The surface that this binder covered had two main parts: a helix displaying phenylalanine and histidine rings, and an exposed strand edge with several arginines near one end. It belonged to a bacterial DUF5615 domain-containing protein.

The target sequence was: MIFLLDENFPRSASGFLEEQGHEVYDIRSLGLRGAADTKIVSEALELGAVILTTDRDFFHTLHHNFPDHAGVIVIAVRQPSREAILSRLRWFLTNIPPSQLPGRAFQLRDRTWLSHPPLG

We began with this 76-residue minibinder: QEYDERKLAFYAEFVRAYLRGDYSYVGPEEGATIEDVMFEMFEDNLDEDVLNNEELREKFPEYFDLYERLLAERNQ

The predicted pose of the binder on its target:
């Protein structure tokens, strides 16, 4: 898969994802630090990339206006350490089929998740 | 307040699904329940200012009613 890291997402996720055979882009490396959320989504659309973010606003604001997106994963754990965020990302990649991601956003919490639209 | 209203309108969709018995929007992991998912959703989206906002309560009565029911059940 192709991933786009938002500027608040742990940079160490790049190594983790690349080790698993994924292609990774980072807003910070693309010179887009501080960009509006709509710019981040348009960049992900051009790349065909799944957005990785800790910004809860991505779950309820932007993804439904762009139905052709490749997926959004919002990590919203209560104590967002680097380790906790990566652990939830690992859980997601192990337990949720990649076919669920196109056009869908997930919000992951400590032991629960929300999906919009519902699982297919 | 406009932001809070749009956010609650979005999450009210999850509440309406839950009340219909449609759990396809939610995923408890091992050791969690569907009610845990819903309660955590409320905790993430309700602060004291929103809870005390009569206009929002009038616009989204099912949202706040479910929250208060689940809160009461957890406090038993």
């Amino acid at each position: 898969m192709i991933f786009l890291l938002d500027e608040n997402f742990p940079r160490s996720a790049s190594g983790f994802l690349e080790e698993q055979g994924h292609e990774v882009y980072d807003i910070r490396s693309l010179g887009l630090r501080g960009a509006a959320d709509t710019k981040i989504v348009s960049e992900a659309l051009e790349l065909g990339a799944v957005i990785l973010t800790t910004d809860r606003d991505f779950f309820h604001t932007l993804h439904h206006n762009f139905p052709d997106h490749a997926g959004v994963i919002v990590i919203a754990v209560r104590q967002p350490s680097r380790e906790a965020i990566l652990s939830r990302l690992r859980w997601f990649l192990t337990n949720i089929p990649p076919s669920q991601l196109p056009g869908r956003a997930f919000q992951l919490r400590d032991r629960t998740w929300l999906s919009h639209p519902p699982l297919g | 307040q406009e932001y809070d209203e749009r956010k609650l309108a979005f999450y009210a969709e999850f509440v309406r699904a839950y009340l219909r018995g449609d759990y396809s929007y939610v995923g408890p992991e091992e050791g969690a329940t569907i009610e845990d998912v819903m309660f955590e959703m409320f905790e993430d989206n309700l602060d004291e200012d929103v809870l005390n906002n009569e206009e929002l309560r009038e616009k989204f009565p099912e949202y706040f009613d479910l929250y208060e029911r689940l809160l009461a059940e957890r406090n038993q």

The binder's first helix lay against the target's Phe59 and His60, a short strand and its flanking loops followed the target's backbone from Arg111 to Leu119, and its second helix reached the target's Arg56 and Arg109. All the structures and binding effects described here were predicted by computation, and none was measured. Each trial changed the best binder so far, which I'll call the parent sequence.

The first trial was Y3L, in the first helix, where the tyrosine had hydrogen-bonded to the target's Asp57 and His60 and rested against that histidine. In summary, the prediction was a neutral change, and the parent sequence stayed. Leucine made no lasting contact with the target, which suggested that the tyrosine's interactions were worth little overall.

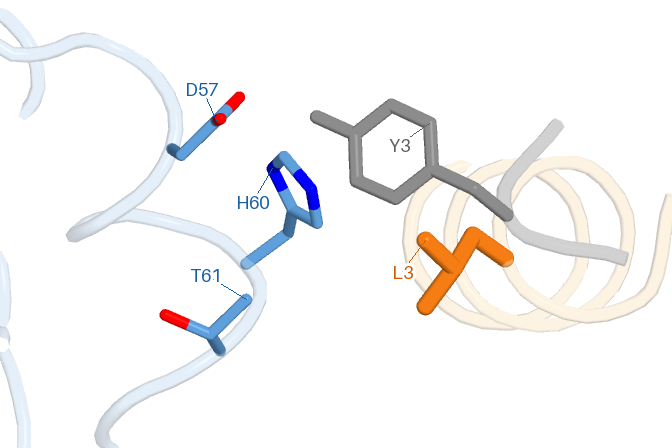
Y3L is shown with target Asp57, His60 and Thr61, with the old side chain in gray, the new one in orange and the target residues in blue. The close-ups each come from a single predicted structure, whose polar contacts are dashed; the text goes by what most predictions agree on, which may be fewer bonds.

Next came V26I, in the binder's strand, where valine had leaned on the target's Leu114. Against the parent sequence, predicted binding was a tie, so valine remained. Isoleucine met the same leucine, while the binder's Val37 lost touch with it. The extra carbon apparently bought nothing.

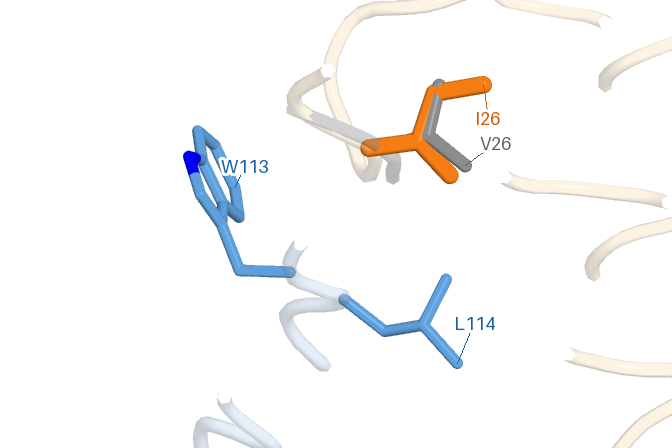
V26I is shown beside target Trp113 and Leu114.

Y3Q returned to the tyrosine that bonded to the target's Asp57 and His60, this time with a polar replacement. In terms of predicted binding, it was neither a gain nor a loss, and it was set aside. Glutamine found no stable partner on the target, another sign that those hydrogen bonds were dispensable.

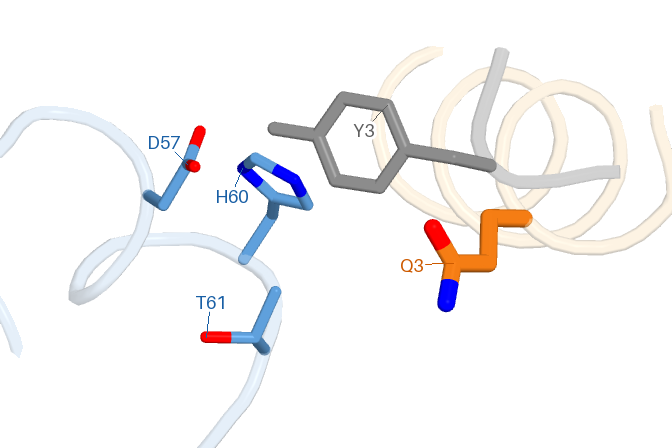
Y3Q is shown near target Asp57, His60 and Thr61.

Y25M changed the loop leading into the binder's strand. The tyrosine had lain against the target's His116 and Pro118, with a backbone hydrogen bond to Ser115. In the model, the variant seemed to bind more strongly, and it became the parent sequence. Methionine kept all those interactions, although the binder's Val37 left the target's Leu114. A flexible side chain may have fitted better than a rigid ring, but the contacts alone did not explain the gain.

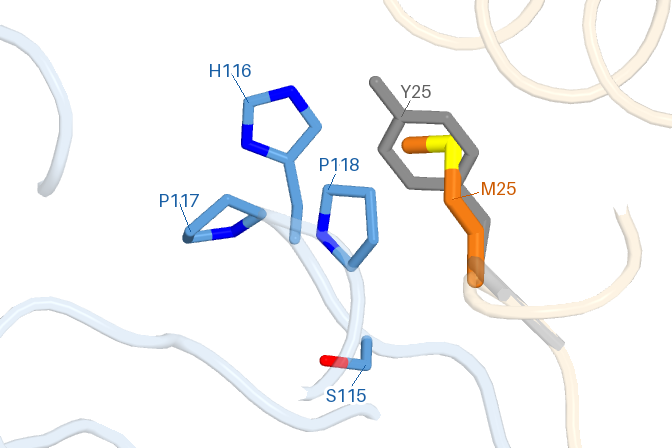
Y25M is shown with target Ser115, His116, Pro117 and Pro118.

In the second helix, E43D shortened a glutamate that, in this parent sequence, formed a salt bridge with the target's Arg78. The mutation was a predicted loss for binding and was dropped. Aspartate held no regular contact with the target, though the binder's Val37 and Glu40 gained packing against target Leu114 and Arg109, respectively. The charge was the same, so the likely problem was reach.

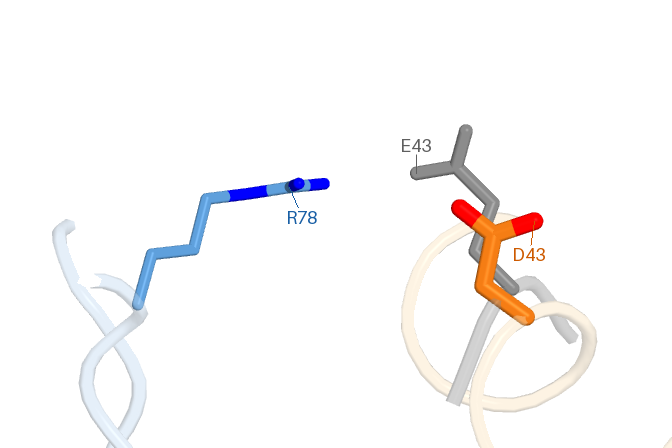
E43D is shown with target Arg78.

G27K added a side chain to the binder's strand, where glycine had paired its backbone with that of the target's Trp113. The computed result amounted to a neutral change, and glycine stayed. Lysine kept the pairing and also lay against the tryptophan. Other contacts came and went, with binder Ser24 losing its backbone bond to target Leu119 and binder Met41 leaving target Leu114, so gains and losses may have cancelled.

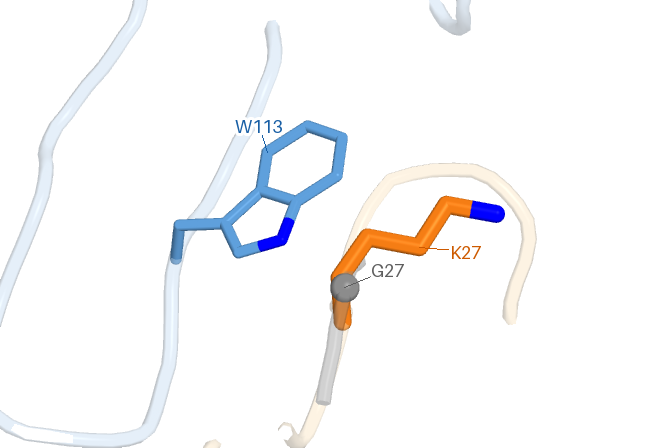
G27K is shown beside target Trp113.

One position along, P28A replaced a proline that only grazed the target's Arg111 and Thr112. Against the parent sequence, the predicted advantage went to the variant, and the mutation was carried forward with Y25M. Alanine touched the target just as lightly, but its surroundings shifted. Binder Glu29 gained a hydrogen bond to target Trp91 and binder Glu40 settled against target Arg109, while binder Gly31 lost a backbone bond to Arg111. Removing the proline ring perhaps freed the backbone to place the neighboring glutamate better.

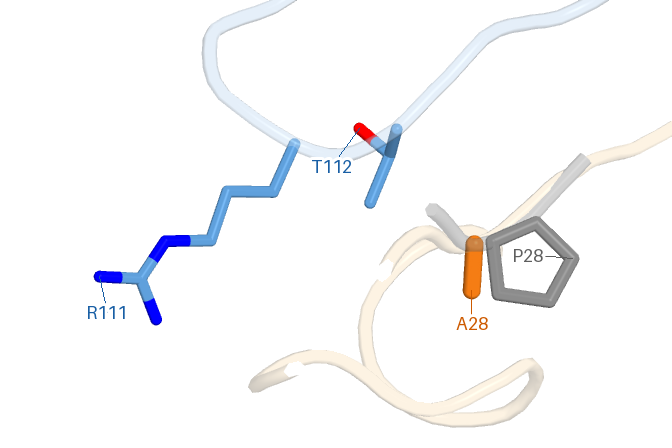
P28A is shown with target Arg111 and Thr112.

A32K lay in the loop after the strand, where alanine also just brushed the target's Arg111 and Thr112. In terms of modelled binding, it was an improvement, and it joined the parent sequence. Lysine packed against both residues, although the binder's Glu40 lost a salt bridge to target Arg109. Since a positive charge is an unlikely partner for arginine, the benefit probably came from the hydrocarbon stretch of the lysine.

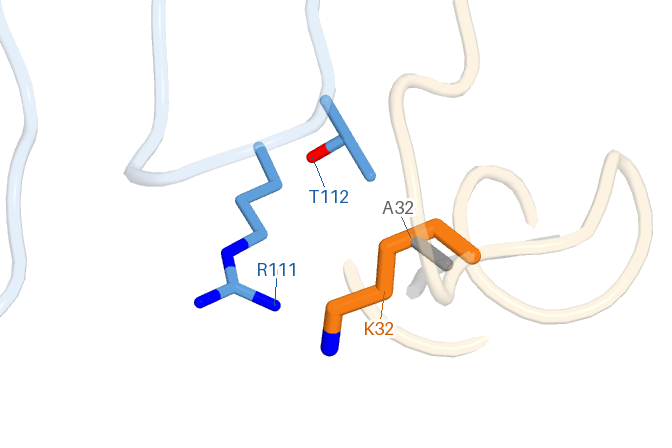
A32K is shown beside target Arg111 and Thr112.

K32Y then exchanged that lysine, lying across target Arg111 and Thr112, for an aromatic ring. The variant appeared in the prediction to bind less strongly, so lysine stayed. Tyrosine touched the same residues, and binder Val26 gained contact with target Leu114, leaving no obvious explanation. This spot may have suited a slender, flexible chain better than either a small methyl group or a broad ring.

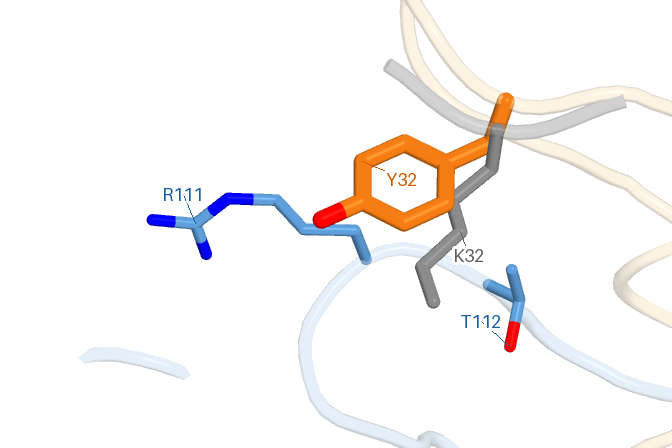
K32Y is shown with target Arg111 and Thr112.

E40Q removed a charge from the second helix, where glutamate had rested on the target's Arg109 and hydrogen-bonded to Thr112. The mutation was computed to be binding-neutral and was not kept. Glutamine lost the hydrogen bond and scarcely reached Arg109, while binder Asp44 gained packing against target Arg56. Either that compensated, or the glutamate had been contributing little.

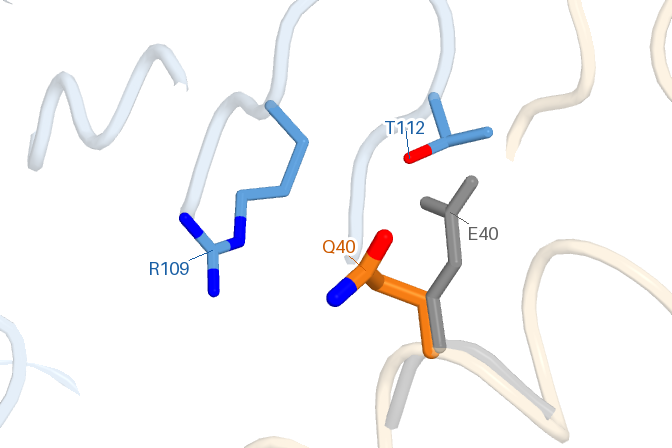
E40Q is shown near target Arg109 and Thr112.

E29F took us to the loop just beyond the strand. This glutamate had formed a salt bridge with the target's Arg88, a hydrogen bond with Trp91 and a backbone bond with Arg111, and it lay against the latter two. In summary, the prediction was a large setback, and the parent sequence stood. Phenylalanine kept the backbone bond and touched a wider patch, including target Leu108, Asp110, Thr112 and Trp113. But the salt bridge and side-chain hydrogen bond were gone, and broader packing apparently could not replace them.

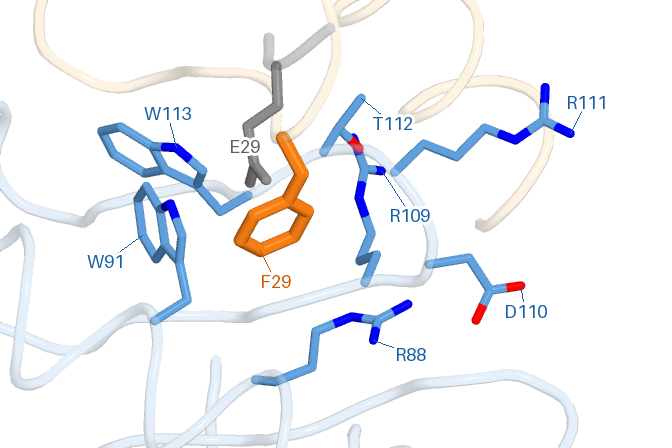
E29F is shown among target Arg88, Trp91 and the stretch from Arg109 to Trp113.

Back in the first helix, Y11S trimmed a tyrosine that covered the target's Phe59 and His60 and hydrogen-bonded to the histidine. In this comparison, the predicted advantage went to the parent sequence by a wide margin. Serine hardly reached His60, and the binder's Tyr3 also lost its hydrogen bond there. Removing the ring probably left the target's aromatic patch poorly covered.

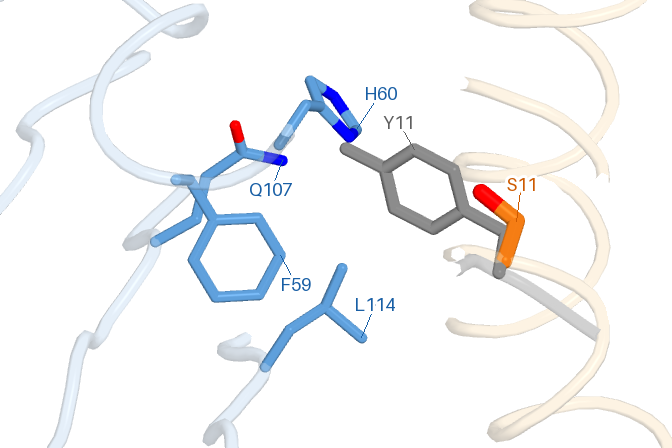
Y11S is shown with target Phe59, His60, Gln107 and Leu114.

Y11M put a long, nonpolar chain in place of the same tyrosine over target Phe59 and His60. In terms of expected binding, it was a step backward, and tyrosine was retained. Methionine made only glancing contact with target His60 and Leu114. The loss was smaller than with serine, suggesting that hydrophobic bulk did part of the tyrosine's job.

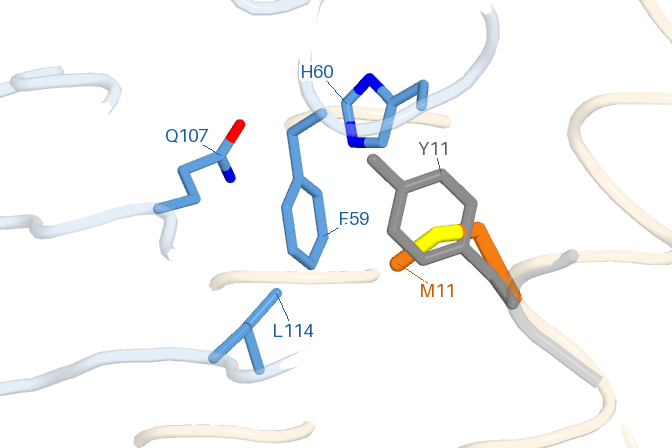
Y11M is shown near target Phe59, His60, Gln107 and Leu114.

S24W enlarged a loop serine whose backbone bonded to that of the target's Leu119. In the model, this variant seemed to bind less strongly than the parent sequence, and it was discarded. Tryptophan preserved the bond but added no packing of its own, and the binder's Met25 lost contact with target His116. The bulky ring may have disturbed its neighbor.

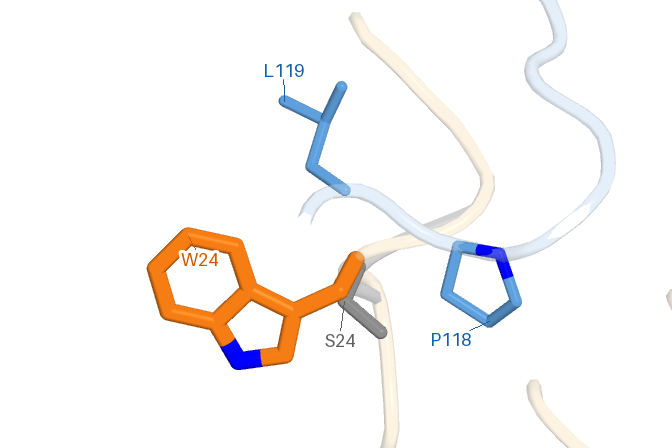
S24W is shown beside target Pro118 and Leu119.

V26L revisited the strand valine, which in this parent sequence only skimmed the target's Trp113 and Leu114. The mutation was predicted to be binding-neutral, so valine stayed. Leucine made equally faint contact. Together with the isoleucine result, this suggested that the exact shape of the aliphatic side chain mattered little.

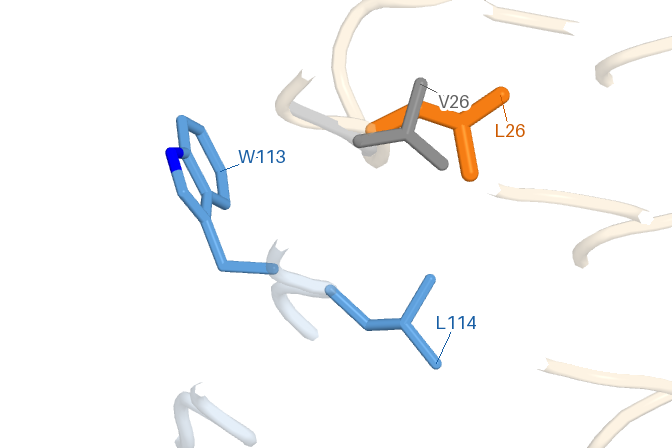
V26L is shown with target Trp113 and Leu114.

E29K reversed the charge of the loop glutamate that paired with target Arg88 and hydrogen-bonded to Trp91. The computed verdict was a large setback, and glutamate remained. Lysine still lay against target Trp91 and Arg111 and kept the backbone bond, but it lost both polar side-chain interactions and brought a positive charge close to Arg88. Repulsion probably hurt, though the similar result with uncharged phenylalanine pointed to the missing carboxylate as the common cause.

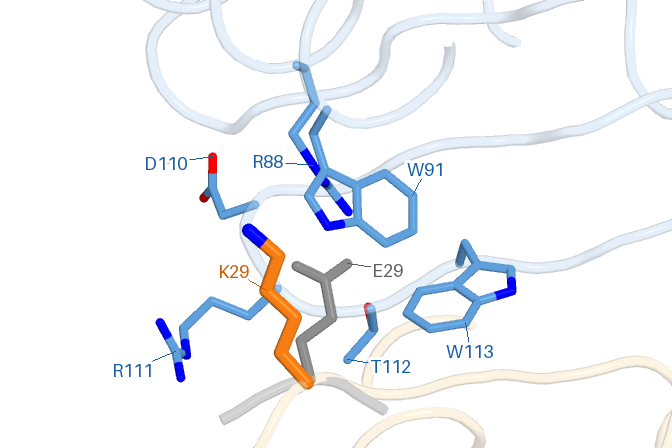
E29K is shown among target Arg88, Trp91 and the stretch from Asp110 to Trp113.

F10I changed a first-helix phenylalanine that nestled among the target's Phe59, His60, His64 and His116. Between variant and parent sequence, predicted binding favored the parent, which was kept. Isoleucine reached His60 and His64 but lost Phe59 and His116. New contacts elsewhere, including a hydrogen bond from binder Tyr11 to target Gln107, did not make up the difference. The smaller, branched side chain was probably unable to span the site.

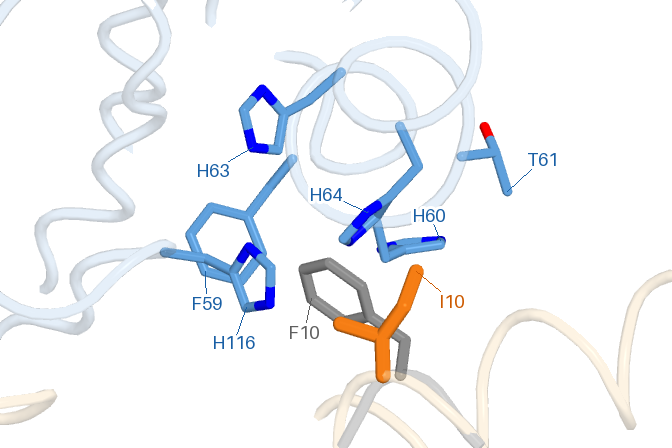
F10I is shown with target Phe59, His60, Thr61, His63, His64 and His116.

F10Q placed an amide where that same ring had met target Phe59 and the histidines. The mutation was a loss for predicted binding and was not adopted. Glutamine hydrogen-bonded to target His60 and touched His116, but gave up Phe59 and His64. Binder Lys7 gained a salt bridge to target Asp57, while binder Tyr3 lost its bond to His60. Each replacement thus covered only part of the site, suggesting that the breadth of the ring mattered.

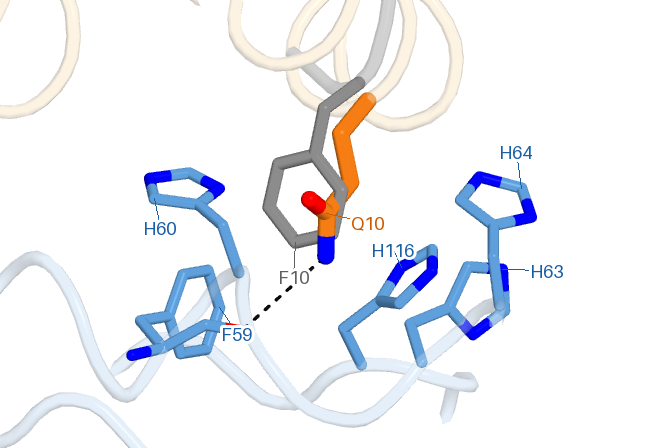
F10Q is shown with target Phe59, His60, His63, His64 and His116.

The best design overall was therefore Y25M/P28A/A32K. It was predicted to bind far better than the starting design, and its interface was modelled with confidence.

Its sequence was: QEYDERKLAFYAEFVRAYLRGDYSMVGAEEGKTIEDVMFEMFEDNLDEDVLNNEELREKFPEYFDLYERLLAERNQ

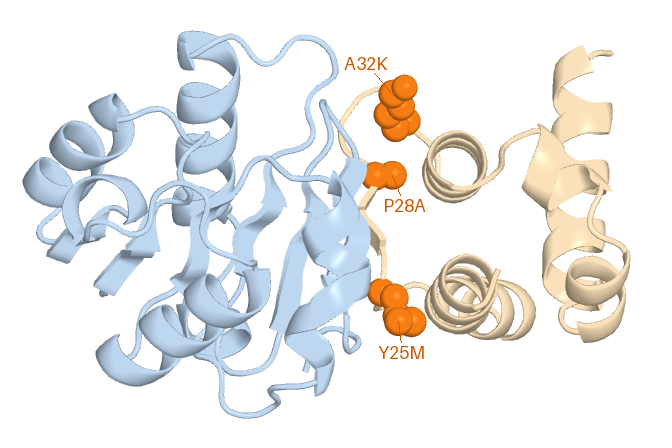
The whole final complex is shown with the target in pale blue, the binder in pale orange and the side chains that differ from the start as orange spheres.

So what did this target want from a binder? The predictions most strongly favored keeping Glu29, facing the target's Arg88 and Trp91, and Tyr11, covering its Phe59 and His60. They also favored an aromatic ring at binder position 10 and a glutamate's reach at 43. Along the target's strand edge, where backbone hydrogen bonds joined the chains, they preferred flexible methionine at binder position 25, alanine over proline at 28 and a long lysine at 32. Binder positions 3, 26, 27 and 40 tolerated the mutations tried, while the binder's Phe14, Met41 and Asp44 made contacts that were never directly tested.

The predictions argued against large rings at binder positions 24 and 32, smaller nonaromatic residues at 10 and 11, and a shorter acid at 43. They argued strongly against giving up the negative charge at 29, even for a side chain that touched more of the target.